# Reshaping a nanobody against an anti-sigma-factor antagonist

An arginine stands on one of the target's helices, offering a positive charge beside a hydrophobic patch rich in leucine. The target is an anti-sigma-factor antagonist from Sphaerotilaceae, possibly a single domain of it, and the binder is a 114-residue nanobody. Every structure and binding outcome here comes from computation, with nothing measured.

Target: MSHVFDLPGELTIFSAAETRTALLAWLGGLPAEPEQPIELDAGQVLDIDGAGVQLLCAFSALMSRQDRAWRLVSPGDTLIQRCRTAGLSAWIDRHAGPAGTEALS

Starting nanobody: DVQLQESGGGLVQAGGSLRLSCAASGSVSSLLRMGWWRQAPGKEREFVARIYQNGDIDLADSVKGRFTISIDSAENTLALQMNRLKPEDTAVYYCFAEDWDDYWGQGTQVTVSS

Here is the predicted structure of the unmutated complex.
Amino acid sequence: MSHVFDLPGELTIFSAAETRTALLAWLGGLPAEPEQPIELDAGQVLDIDGAGVQLLCAFSALMSRQDRAWRLVSPGDTLIQRCRTAGLSAWIDRHAGPAGTEALS
Amino acid sequence: DVQLQESGGGLVQAGGSLRLSCAASGSVSSLLRMGWWRQAPGKEREFVARIYQNGDIDLADSVKGRFTISIDSAENTLALQMNRLKPEDTAVYYCFAEDWDDYWGQGTQVTVSS
Repeated sequence: MSHVFDLPGELTIFSAAETRTALLAWLGGLPAEPEQPIELDAGQVLDIDGAGVQLLCAFSALMSRQDRAWRLVSPGDTLIQRCRTAGLSAWIDRHAGPAGTEALS
Repeated sequence: DVQLQESGGGLVQAGGSLRLSCAASGSVSSLLRMGWWRQAPGKEREFVARIYQNGDIDLADSVKGRFTISIDSAENTLALQMNRLKPEDTAVYYCFAEDWDDYWGQGTQVTVSS
């Protein structure tokens, strides 16, 4: 069972609905008590718009309601900058990090 | 776009049994979790039981060994079998379901007399 969901290269109005559906199906297959925190792997994300940011925020809110720990891993500069421009600097700083490569741990 | 309807509540003697049902309609194939919460007069709503899409089950400690949760996916019906009922189980029982949103039923009264 994989605790990692690979975000698509395009996370925009054109792909958000499909990504939302895939995320929900993937979450439905996870155990109630996962062995590791959920990770959204953003390493392939090359294009993101407001719909993509909204999807990430909705995912974050869902995880909070389910009391599930999670991280956004390997976000590129494009994704980070879009979040900061949208006023989500604290949010991205809280949730972002490279997969298994945290400094000082 | 999920609607929940509870049934099966009523009055029962201590030590007795009841089976609650919750019929789900709408976009039910994508639900992540379904379950039951209850609220006694003057108290906060408390968790009773839930079942995950993959079949995993959580039960509150106060009902373990007495309550069983199950789902009939062909009829999209969640059930709560309540055995060895105690007066402390008296409450309004609410069905809930979750996808990207939370959905709640209107509740069904369970009264356990001593």

Numbering is sequential along each chain, without an antibody scheme. That arginine is the target's R65, which initially forms a salt bridge with D102 in the nanobody's CDR3. Nearby, the binder's W100 lies in the hydrophobic patch, while CDR1 meets the target's L24 and L27 and CDR2 meets the loop around its A32.

Every change is made in the nanobody, and each mutant is compared with the parent, the best design so far.

## Y52W

Q: How does Y52W affect the predicted favourability of binding?

A: It goes up sharply. In CDR2, tyrosine rests only against the target's A32, whereas tryptophan also reaches Q66 and R68. The larger ring probably helps by spanning the gap between loop and helix. This mutant becomes the parent.

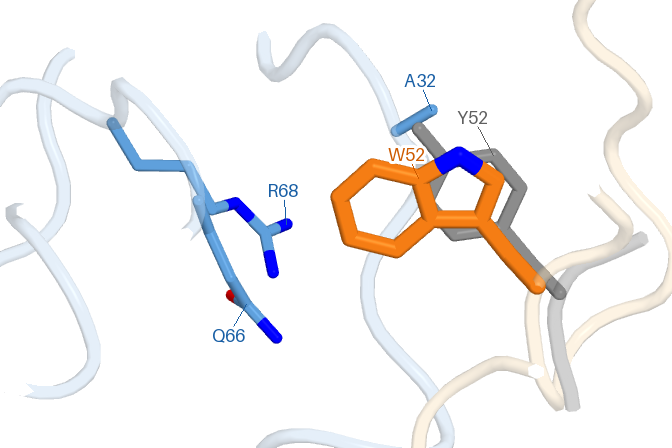
Y52W beside target A32, Q66 and R68, with the old side chain gray, the new one orange and target residues blue. Each close-up shows one of several predicted models, with close polar atoms joined by dashes; the description keeps to bonds found in a majority of the models.

## R33P

Q: Is R33P predicted to help or harm binding?

A: It harms it greatly. This CDR1 arginine lies against the target's Q66 and hydrogen-bonds to the backbone of R65. With proline, the nanobody docks differently and the residue only grazes target A61. Proline donates no hydrogen bond and constrains the backbone, and either could matter. R33 stays.

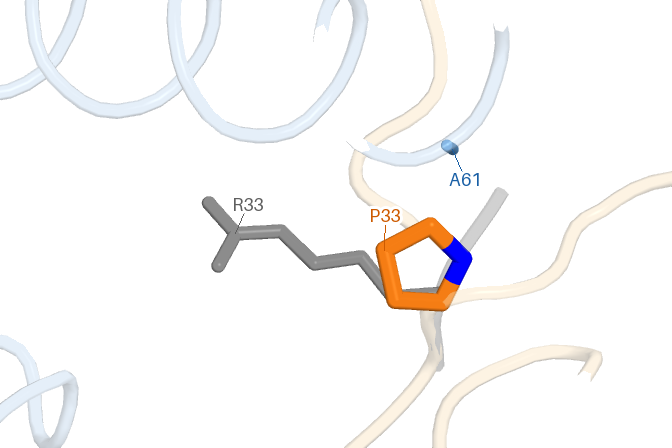
R33P near target A61, with the old binder laid onto the new pose.

## E98D

Q: What does E98D do to the modelled bound state?

A: It stabilises it. Both acids at this CDR3 position form a salt bridge with the target's R65 and a hydrogen bond with Q66, but the shorter aspartate nestles against R65 instead of L62 and Q66. The binder's D99 gains a backbone hydrogen bond to R65, and its W100 bonds to the backbone of target R20.

Those gains may outweigh the costs: the binder's D102 loses its salt bridge, and its R33 now sits near the like-charged R65. D98 is carried forward.

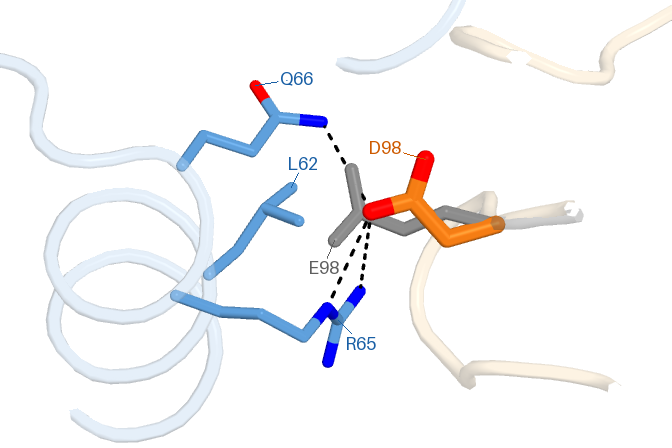
E98D with target L62, R65 and Q66.

## D56T

Q: Where does D56T take the expected favourability of binding?

A: Down. Threonine keeps this CDR2 position against the target's A32 but loses aspartate's hydrogen bond to that backbone, a likely cost. The binder's N54 gains a bond to the backbone of target L30, while its D98 fits less closely against R65. The parent stands.

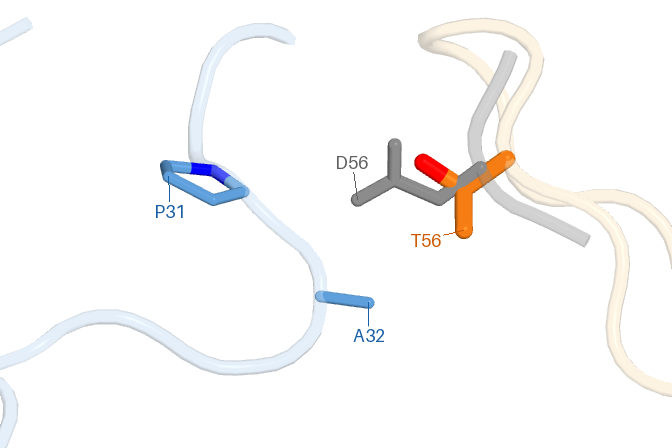
D56T beside target P31 and A32.

## L31F and N54S

Q: Do L31F and N54S together help or harm predicted binding?

A: They help. Position 31 in CDR1 has no consistent contact before or after, and position 54 in CDR2 merely brushes the target's G28, L30, P31 and A32 either way. The binder's S30 even loses contact with target L24. The contacts do not explain the gain, and neither change can be credited alone. Both enter the parent.

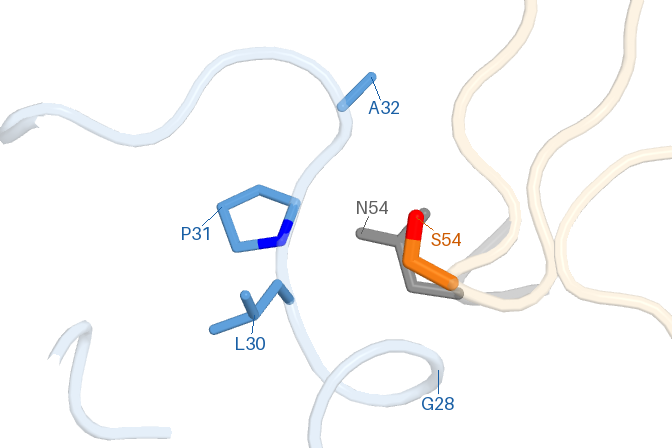
N54S near target G28, L30, P31 and A32.

## D98S

Q: How would you describe the effect of D98S on the computed bound state?

A: It is destabilised. Serine only skims the target's R65 and Q66, giving up the salt bridge and hydrogen bond, and the binder's D99 loses its backbone bond to R65. The binder's D102 regains its salt bridge, but apparently cannot substitute for an acid at 98. D98 is retained.

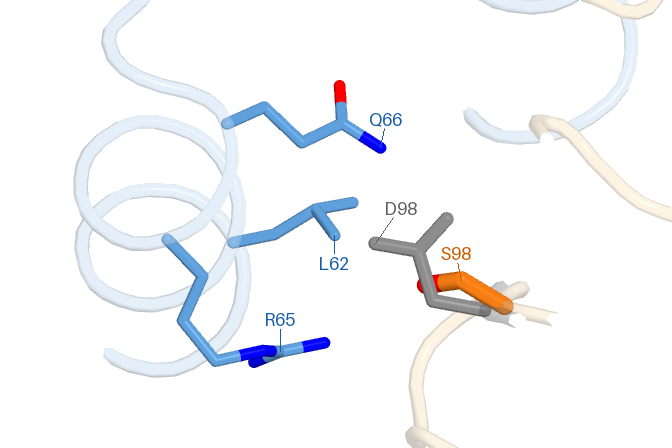
D98S with target L62, R65 and Q66.

## W52F

Q: What happens to the predicted favourability of binding with W52F?

A: It falls steeply. Phenylalanine keeps the target's A32 but lets go of Q66 and R68, and the binder's D102 picks up a salt bridge with R65. Being aromatic seems insufficient here without tryptophan's reach. W52 stays.

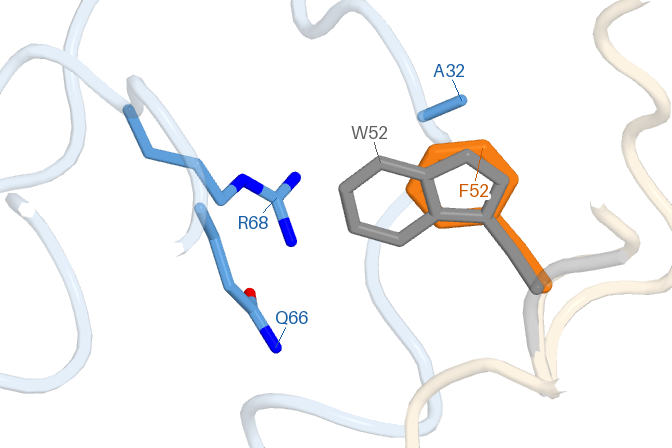
W52F with target A32, Q66 and R68.

## S54W

Q: Plainly, is S54W expected to help or harm binding?

A: It does considerable harm. Serine sits lightly beside the target's G28 and the L30 to A32 loop, while the tryptophan mutant cannot be placed reliably. A bulky ring may not fit so near that backbone. The parent keeps S54.

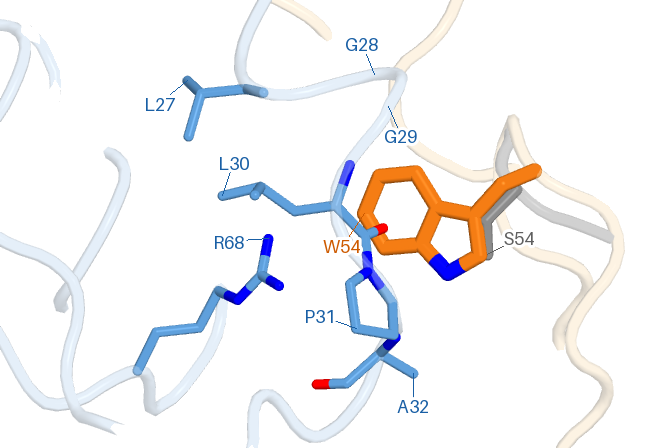
S54W, laid onto the earlier design's pose, near target L27, G28, G29, L30, P31, A32 and R68.

## D99G

Q: How does the modelled bound state respond to D99G?

A: It becomes less stable. Glycine preserves this CDR3 position's backbone hydrogen bond to the target's R65 but loses the contact with L24. The binder's D98 also loses its salt bridge, and its D102 slips away from R65. Added flexibility may loosen the loop, and D99 remains.

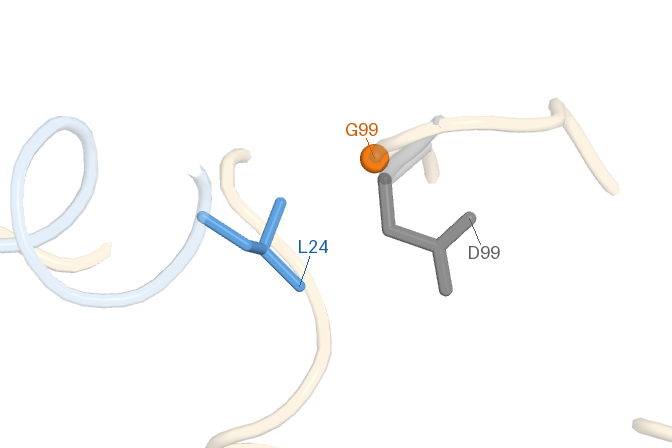
D99G beside target L24.

## L32F

Q: How is the computed favourability of binding affected by L32F?

A: It drops a long way. This CDR1 leucine fits among the target's L24, L27 and L62, and with phenylalanine no dependable pose emerges. Both are hydrophobic, so the rigid ring's size or shape is the likelier problem. Leucine is kept.

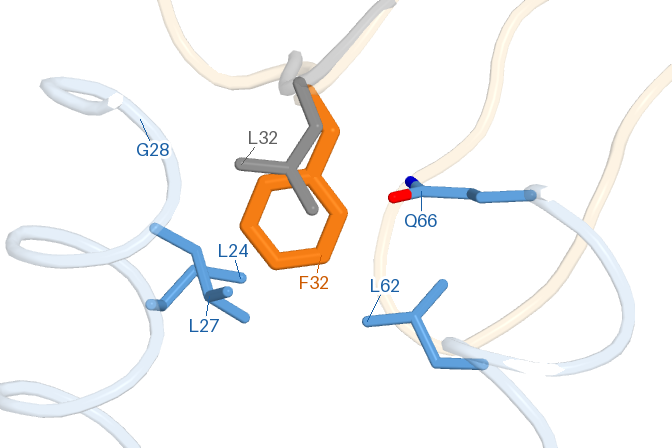
L32F among target L24, L27, G28, L62 and Q66.

## W100Y

Q: Does W100Y help or harm binding in the prediction?

A: It harms it severely. At this CDR3 position, tyrosine keeps the hydrogen bonds to the target's R20 and R65 and still touches R20, L24, A58 and L62. However, it loses L23, L55 and F59, which suggests that a single ring underfills the hydrophobic patch. W100 stays.

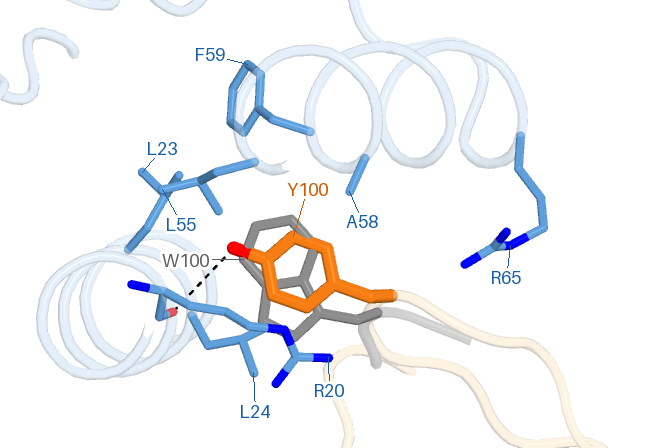
W100Y with target R20, L23, L24, L55, A58, F59 and R65.

## D56R and D101L

Q: What is the impact of D56R with D101L on the predicted bound state?

A: It is strongly destabilised. Arginine at 56 abandons the target's A32 and its backbone bond for P34, and the binder's W52 loses A32 too. Position 101 in CDR3 just grazes target R65 with either side chain. The visible damage is around CDR2, but the two changes cannot be separated. Neither is kept.

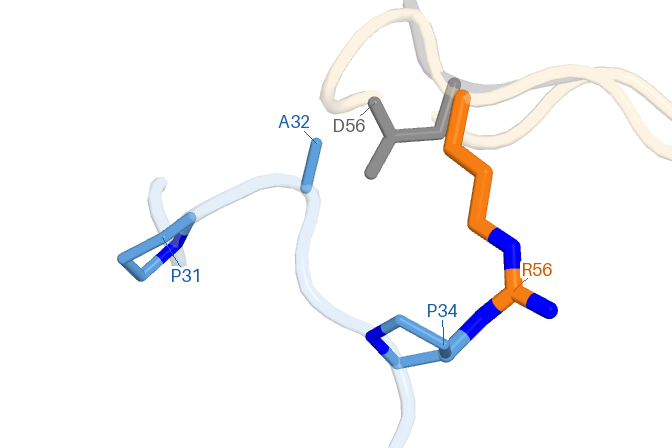
D56R near target P31, A32 and P34.

## D98T and D99N

Q: Which way do D98T and D99N move the expected favourability of binding?

A: Far down. Threonine hydrogen-bonds to the target's R65 but gives up the salt bridge and the bond to Q66. Asparagine preserves position 99's contacts with target L24 and R65, and the binder's D102 regains its salt bridge. Losing the acid at 98 plausibly contributes, as with D98S, though the pair removes charge at both positions. The parent is unchanged.

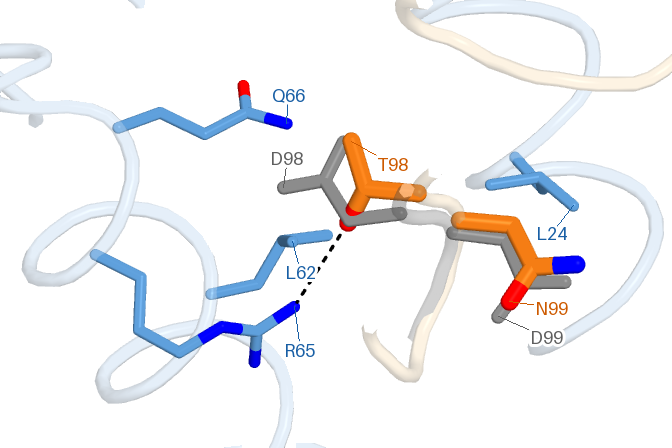
D98T and D99N with target L24, L62, R65 and Q66.

## W52Y

Q: In the current parent, does W52Y help or harm modelled binding?

A: It harms it. Tyrosine again touches only the target's A32, leaving Q66 and R68, and the binder's D98 loses its salt bridge with R65. As with phenylalanine, the smaller ring appears too short to span the gap. Tryptophan is retained.

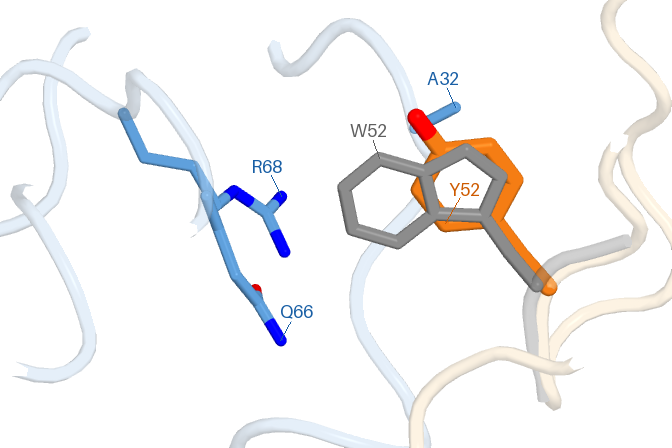
W52Y beside target A32, Q66 and R68.

## L32M and D56L

Q: How does the computed bound state fare with L32M and D56L?

A: It is greatly destabilised, and the pose becomes too uncertain to read. Methionine replaces the branched leucine that meets the target's L24, L27 and L62, while leucine's side chain cannot reproduce aspartate's hydrogen bond to target A32. Either change, or both, could be responsible. The parent stands.

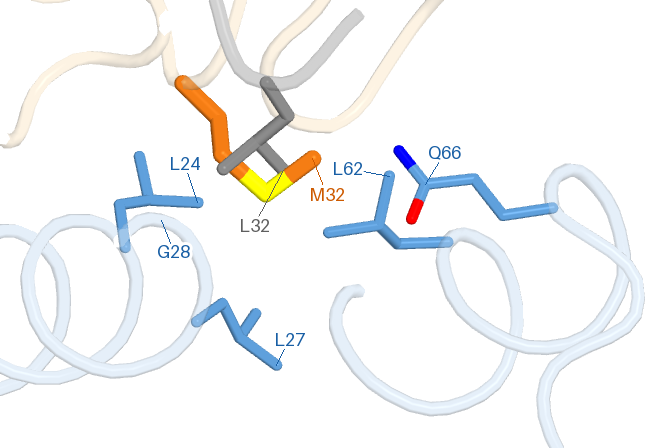
L32M among target L24, L27, G28, L62 and Q66.

## D98Y and D102T

Q: What do D98Y and D102T do to the predicted favourability of binding?

A: They lower it drastically, leaving no trustworthy pose. In the parent, both CDR3 aspartates lie against the target's R65, with D98 making the salt bridge. Removing both charges and adding a large ring may spoil that arrangement, though the blame cannot be divided. Neither is carried forward.

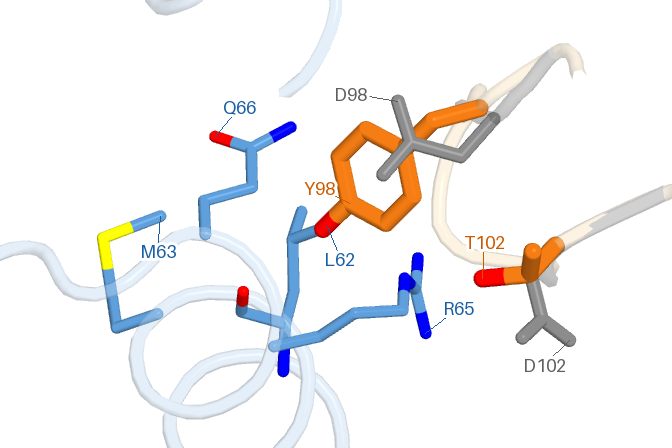
D98Y and D102T, laid onto the earlier design's pose, near target L62, M63, R65 and Q66.

## The resulting design

The best design carries L31F, Y52W, N54S and E98D. It is predicted to bind far better than the starting nanobody, and its interface is modelled with confidence.

Final sequence: DVQLQESGGGLVQAGGSLRLSCAASGSVSSFLRMGWWRQAPGKEREFVARIWQSGDIDLADSVKGRFTISIDSAENTLALQMNRLKPEDTAVYYCFADDWDDYWGQGTQVTVSS

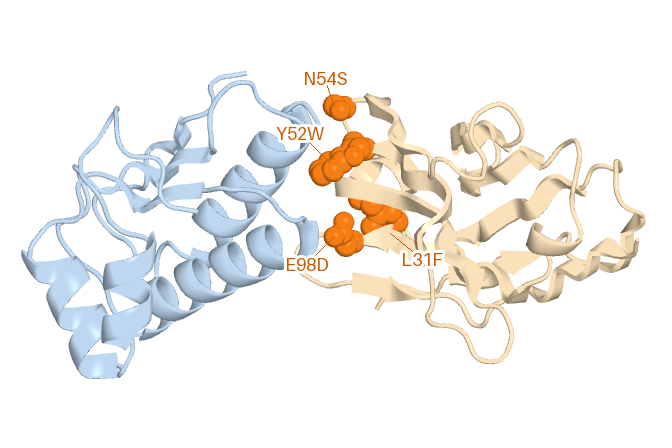
The whole final complex, with the target pale blue, the binder pale orange and side chains that differ from the start as orange spheres.

## What this target wants

The predictions favour two tryptophans on the binder. W100 covers the hydrophobic patch formed by the target's L23, L24, L55, A58, F59 and L62, while W52 links the target's A32 with Q66 and R68. Beside them, the binder's L32 suits the target's cluster of leucines.

Around the target's R65 and Q66, they favour a short acid at binder position 98, supported by D99 and D102. At the loop, they favour the binder's D56, bonded to the backbone of target A32. F31 and S54 are supported only as a pair.

On the binder, the predictions argue against smaller rings at 52 or 100, bulky aromatics at 32 or 54, proline at 33, glycine at 99, and giving up the aspartate at 56 or 98.